Designing a minibinder against head completion nuclease

This site on head completion nuclease poses a problem of mixed chemistry. Aromatic and aliphatic side chains lie beside charged groups, polar loops and a strand's backbone, so a binder must cover greasy surface without stranding polar atoms.

Target sequence: MKFKQGIYIPKNPEKYIHSYTKMNEHTEYPVYRSSWELSFFKFCDYSPSITKWSSEPVGIKYFNPVKKRQSTYYPDAMIIRNDITFLIEIKPKSQLPGSNSKSSYDKLSAAVNEAKYNAAKSYCEANNMQFIILSDSFFKS

Starting binder, 69 residues: QVYFAGGNDDSPLAIYASFLMHQEVLKNPGIDYETAKEKVKKLFKEEGLDNLPPEIKKEIFDNLKLYYQ

Folding the sequences together gives this model.
Amino acid sequence: MKFKQGIYIPKNPEKYIHSYTKMNEHTEYPVYRSSWELSFFKFCDYSPSITKWSSEPVGIKYFNPVKKRQSTYYPDAMIIRNDITFLIEIKPKSQLPGSNSKSSYDKLSAAVNEAKYNAAKSYCEANNMQFIILSDSFFKS
Amino acid sequence: QVYFAGGNDDSPLAIYASFLMHQEVLKNPGIDYETAKEKVKKLFKEEGLDNLPPEIKKEIFDNLKLYYQ
């Protein structure tokens, strides 16, 4: 079983903030697309320190250096932990800026991701939030 | 207001460590708090998280305790 996809029904629905995304317009509950996402949603739902959370909460405009035009980035999640709001991006380590990857695909993805993350950092600063990137290499089963 | 302005809290590491603790609990059903606490301490040492600020570690282990109440 390589992954599960489905709707996560929160145990604590009052903690979940319903939001619209490019992929989840009109959906009431978050959709997970991997066992890692399901585990992260459960973490948000169960953790006493997290009072609010959402999946794909906001679109952030950035200049795409590969497409040479403005594009929109949707971070993977938002959480409120101990009264501080965080935007969360989940990304394989090989696609992060400064990775050891030698793949041309990964290098182009890293360049786009750097532009996204700089825009996300600016968005968070302007909105009293903190931007966090969580690598899947930190989350071993 | 930016979370890290001179604070004692390393938010990326705190969130990551809390998530690791959560996963460790889910992987080990049926154990008691003291056993879980030692497993999480070992995991944090292995991941290089044993030097987190004391306030952050306290929060994580207080939250761990709640899984066993």

Every structure and every verdict on binding here comes from computation, not from experiment. Each variant is compared with the parent, the best design so far, and its mutations carry forward only if it becomes the new parent. All mutations are in the binder.

1. What do E59L and N63R do in helix 3? Result: The calculation strongly disfavors the pair, and no reliable pose emerges. In the parent, E59 forms a salt bridge with target R81 and hydrogen bonds with target S49 and N82, while N63 also bonds to S49. Leucine cannot replace E59's polar links, a plausible cause, though neither mutation is isolated.

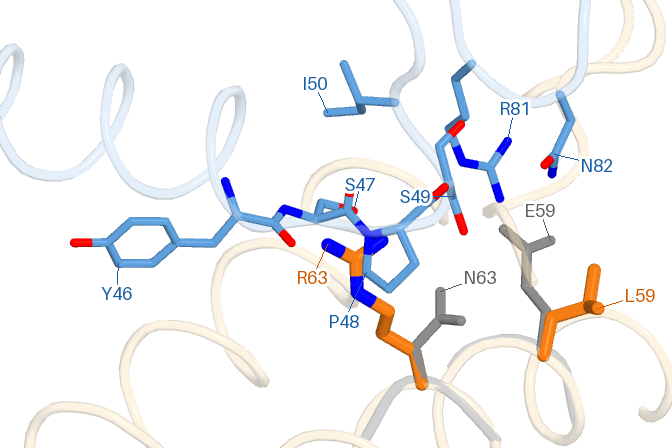
E59L and N63R overlaid on the parent's pose near target S49, R81 and N82, with old side chains gray, new ones orange and target residues blue. These views use one predicted model apiece and draw its polar contacts as dashes; a bond that most other predictions lack is treated as absent in the text.

2. How does Y16->L fare in helix 1? Result: Predicted affinity is lower, and the binder's placement becomes uncertain. The tyrosine lies against target F138 and F139 and hydrogen-bonds to the F138 backbone. Leucine offers only hydrocarbon, which may suit this partly polar spot poorly.

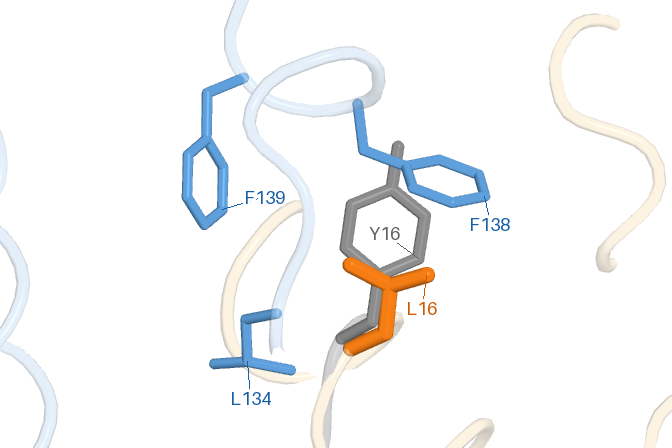
Y16L with target L134, F138 and F139.

3. What follows from N63->S? Result: Predicted affinity is about the same. Serine keeps the contact with target P48 but loses the hydrogen bond to target S49, so that bond appears dispensable.

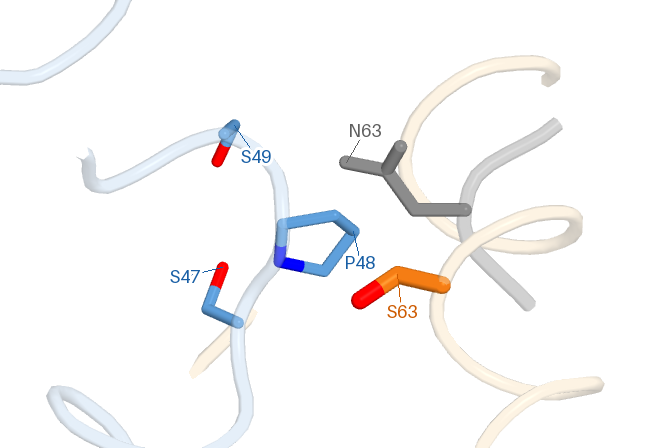
N63S with target S47, P48 and S49.

4. What about the charge reversal E47->K in helix 2? Result: The calculation favors it, making this the new parent. Neither side chain touches the target steadily, so contacts do not explain the gain. Replacing a negative charge near target D136 might help.

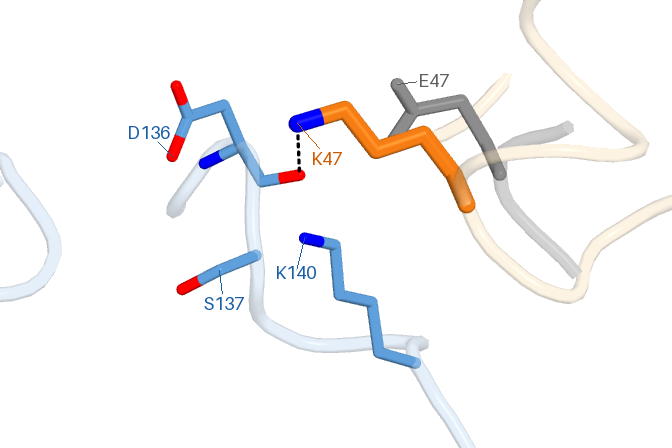
E47K with target D136, S137 and K140.

5. What happens with A14->S and L66->F together? Result: The calculation has no real preference. In helix 1, serine turns a faint contact with target R81 into a hydrogen bond. In helix 3, phenylalanine rests on target P48 as leucine does. The added bond and bulk bring no net gain.

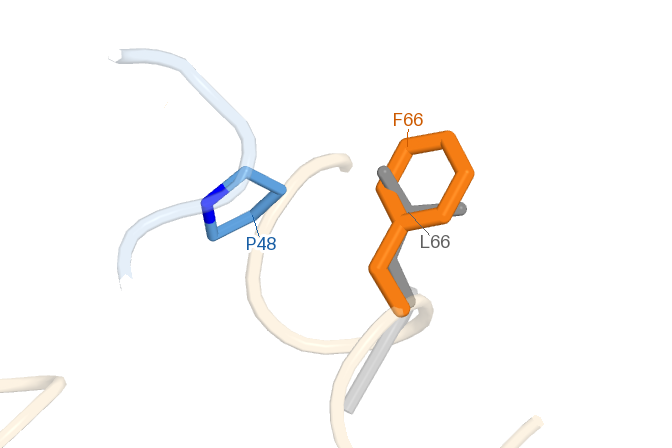
L66F with target P48, the old binder overlaid on the new pose.

6. How does Y16->T compare? Result: Predicted affinity is essentially unchanged. This parent's tyrosine touches target L134 and F138. Threonine keeps only F138, while binder F4 picks up target I132. A ring is apparently optional here, and threonine, unlike leucine, retains a hydroxyl.

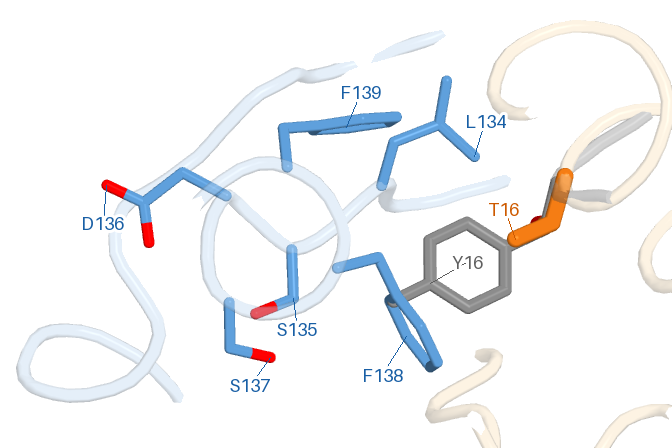
Y16T with target L134, F138 and F139.

7. What comes of A5->I with L49->Y? Result: This variant is disfavored by the calculation. In the binder's strand, alanine only grazes target F131, whereas isoleucine settles against target I133. Loop position 49 has no lasting target contact either way. The contacts leave the loss unexplained.

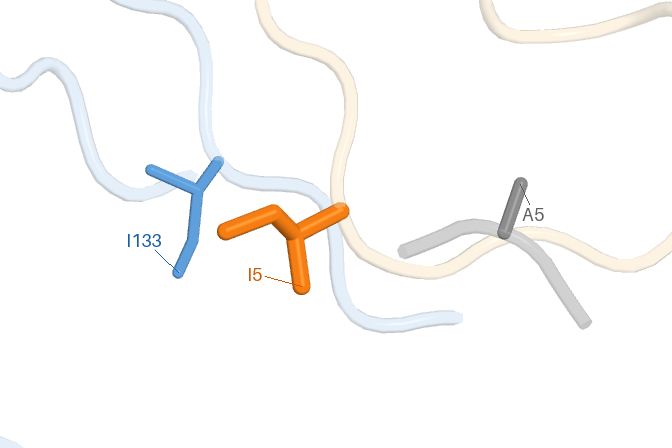
A5I with target I133, the old binder overlaid on the new pose.

8. What do H22->W and L49->W do? Result: Predicted affinity is lower. In helix 1, tryptophan keeps histidine's contacts with target K42, F43 and Y46 and adds S39, but loses the hydrogen bond to the F43 backbone. Other contacts appear, while binder L66 leaves target P48. W49 stays clear of the target, yet either mutation could be responsible.

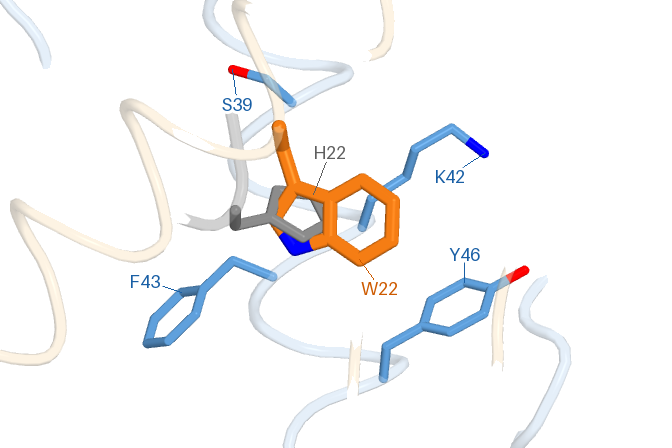
H22W with target S39, K42, F43 and Y46.

9. How does G48->Y fare in the loop after helix 2? Result: It is heavily disfavored by the calculation, with no dependable pose. The glycine has no regular target contact. It may instead permit a backbone turn or close fit that tyrosine cannot manage.

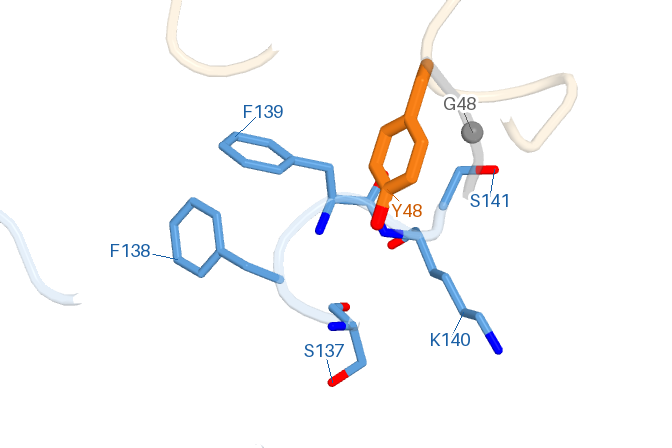
G48Y overlaid on the parent's pose near target S137 through S141.

10. What is the effect of I15->A in helix 1? Result: Predicted affinity is far lower, and the model cannot place the binder with confidence. Isoleucine nestles among target I79, R81 and F86. A methyl group probably leaves this largely hydrophobic patch unfilled.

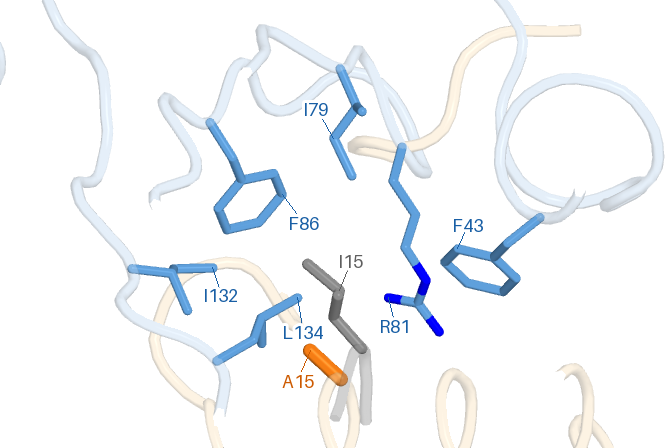
I15A overlaid on the parent's pose near target I79, R81 and F86.

11. What about V2->L with L26->F? Result: Predicted affinity is higher, and both mutations enter the parent. Near the binder's N-terminus, leucine adds target L134 to valine's contact with F138. In helix 1, position 26 goes from brushing target K42 to resting against Y46. Binder N63 also regains its bond to target S49. Broader hydrophobic coverage may explain the gain, but the credit cannot be divided.

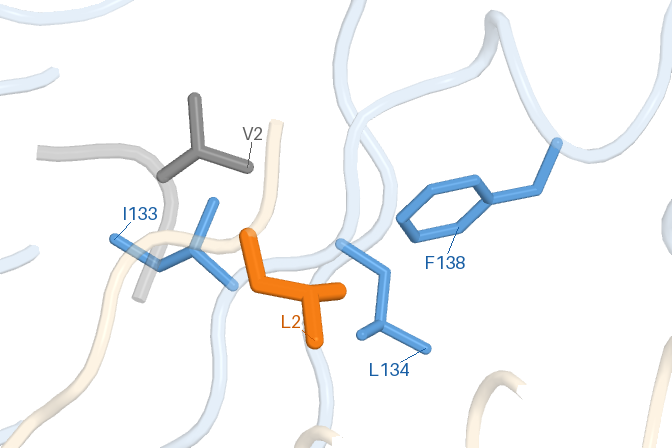
V2L with target I133, L134 and F138, the old binder overlaid on the new pose.

12. What does Y67->S do in helix 3? Result: The calculation strongly disfavors it and finds no trustworthy pose. Tyrosine only skims target Y46, S47 and P48, so its contacts hardly account for so large a loss. The ring may also support the binder's own fold.

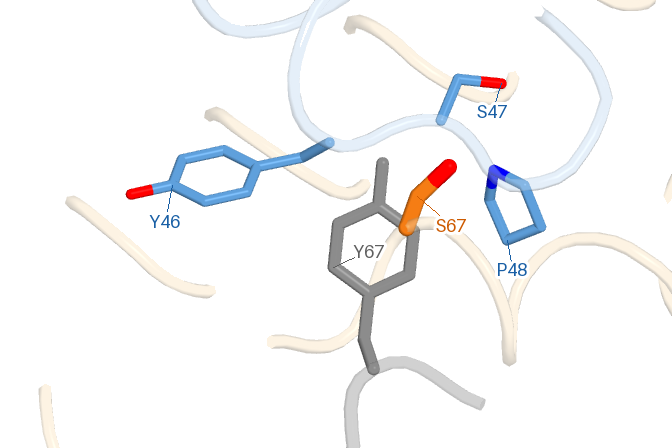
Y67S overlaid on the parent's pose near target Y46, S47 and P48.

13. How do Y16->F and M21->V fare in helix 1? Result: Predicted affinity is much lower. Phenylalanine keeps target F138 and adds F139, and position 21 remains off the interface. However, binder Y3 loses its backbone hydrogen bond with target I133, binder F26 leaves target Y46, and binder E59 loses target N82. Either the missing hydroxyl or valine's poor helix propensity could contribute.

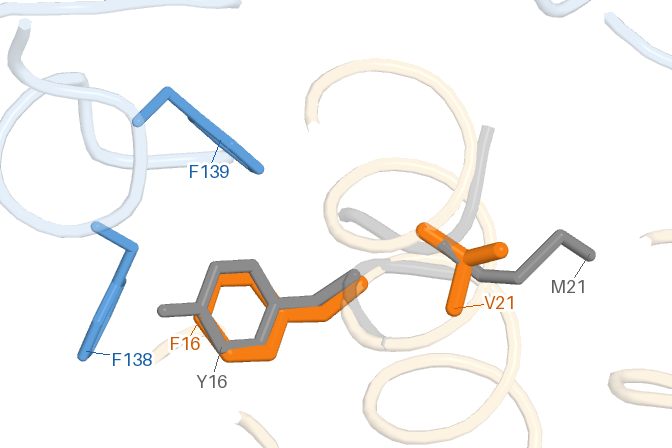
Y16F and M21V with target F138 and F139.

14. What follows from N63->Y? Result: The variant is disfavored by the calculation. Tyrosine still meets target P48 but drops the bond to S49. Serine loses that bond without penalty, so bulk is the likelier cause. Contacts rearrange along helix 1, and binder Y3 loses its backbone bond to target I133.

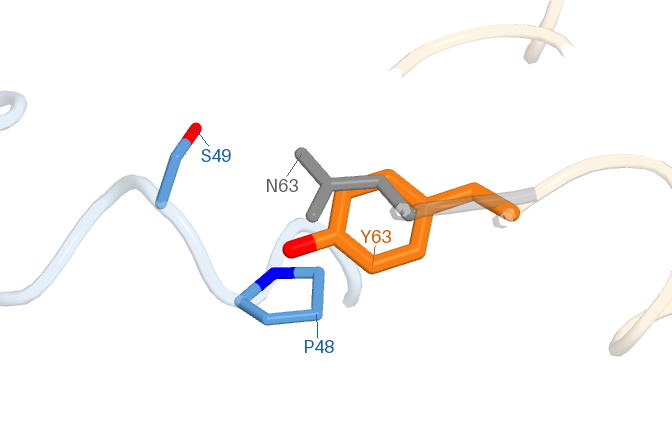
N63Y with target P48 and S49.

15. What happens with Y16->R? Result: The calculation favors arginine, which joins the parent. Like tyrosine, it lies against target F138. Binder I15 now reaches F138 too, binder S18 bonds to target R81, and binder K47 bonds to the backbone of target S141. Contacts with target I132, I79 and F40 are lost. Arginine's long stem and charged tip may suit a position where tyrosine and threonine also supply polar groups.

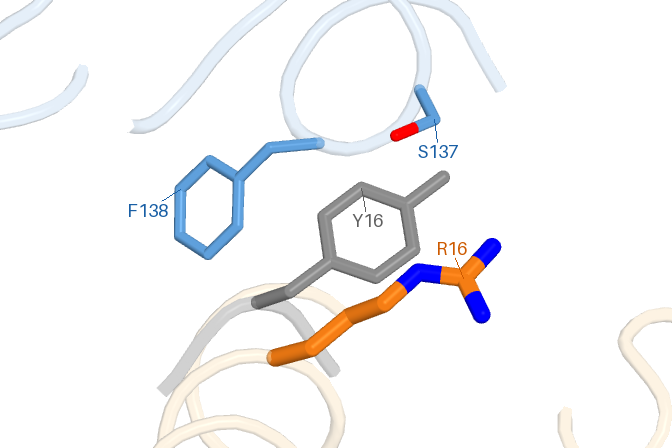
Y16R with target S137 and F138.

16. What do P12->S and N63->L do together? Result: Predicted affinity is far lower. Proline in helix 1 has no persistent target contact, and serine just grazes target F86, Q130 and I132. Leucine trades target P48 and S49 for S47. The pose shifts, undoing the new links made by binder I15 and S18. Either mutation could drive that movement.

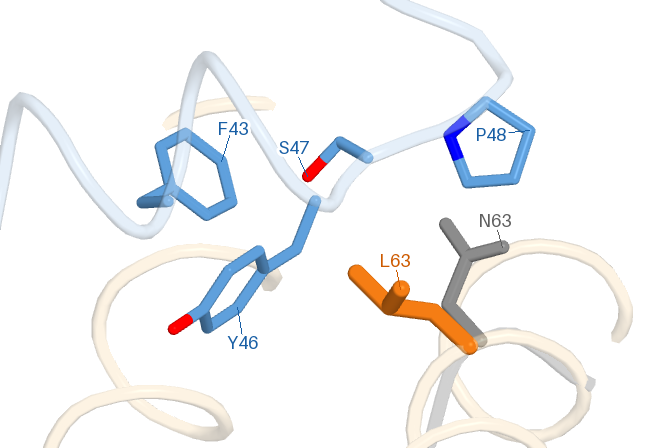
N63L with target Y46, S47 and P48, the old binder overlaid on the new pose.

17. How does A5->S fare in the strand? Result: Predicted affinity holds level. Serine keeps alanine's contact with target K121 and gains a backbone hydrogen bond with target F131. That bond does not use the new hydroxyl, and either small residue seems adequate.

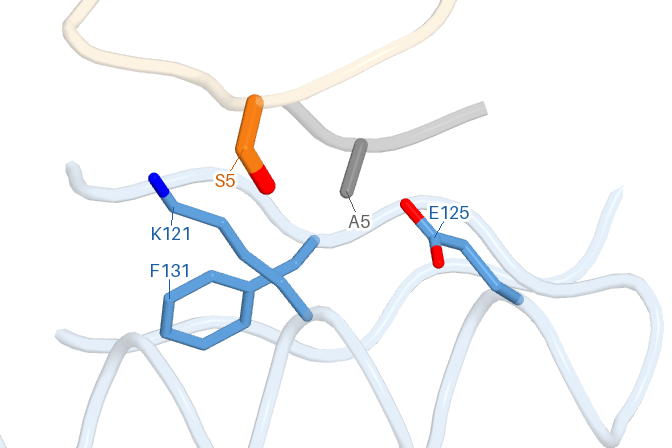
A5S with target K121, E125 and F131.

18. What about A5->S combined with S18->A? Result: The calculation rates it about equal to the parent. Position 5 leaves target K121 and only brushes F131. A18 keeps target F43 but cannot hydrogen-bond to R81, and binder E59 and N63 lose their bonds to target S49. These bonds appear to add little.

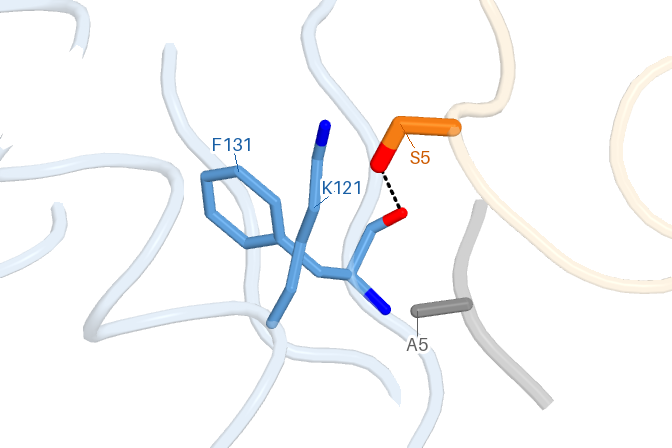
A5S with target K121 and F131, the old binder overlaid on the new pose.

19. What is the effect of F19->V in helix 1? Result: It is sharply disfavored by the calculation. Phenylalanine spans target S39, F43, F138 and F139. Valine keeps F43 and F139 and adds F40, but loses S39 and F138, and binder I15 also leaves F138. Valine is probably too small to fill this aromatic cluster.

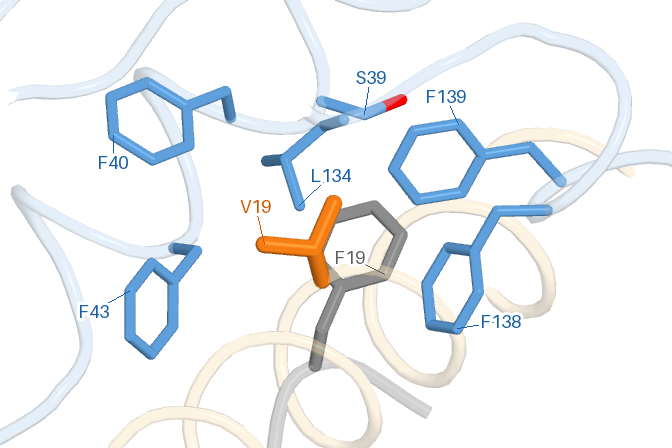
F19V with target F40, F43, F138 and F139.

The best design overall is variant 15, carrying V2->L, Y16->R, L26->F and E47->K. Its modelled interface is confident, and its predicted affinity is far higher than the starting binder's.

Final binder: QLYFAGGNDDSPLAIRASFLMHQEVFKNPGIDYETAKEKVKKLFKEKGLDNLPPEIKKEIFDNLKLYYQ

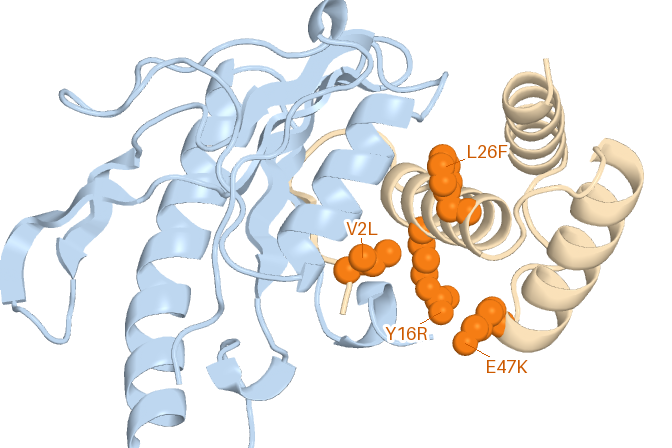
The final complex, with the target pale blue, the binder pale orange and side chains that differ from the start as orange spheres.

What does this target want from a binder? The predictions favor a hydrophobic center on helix 1, with binder I15 against target F86 and the stem of R81, and binder F19 among target F43, F138 and F139. Binder H22, F26 and Y67 gather around target Y46, while binder Y3 lies against target I133. Leucine at binder position 2 and phenylalanine at 26 are favored as a pair.

Around that center, the predictions favor arginine at binder position 16, lysine at 47 and a small polar residue at 63. Binder E59 complements target R81, though it is never changed alone. The calculations argue against shrinking binder I15, F19 or Y67, putting tyrosine at 48 or 63, and placing leucine at 16. Extra contacts or hydrogen bonds alone do not reliably raise predicted affinity.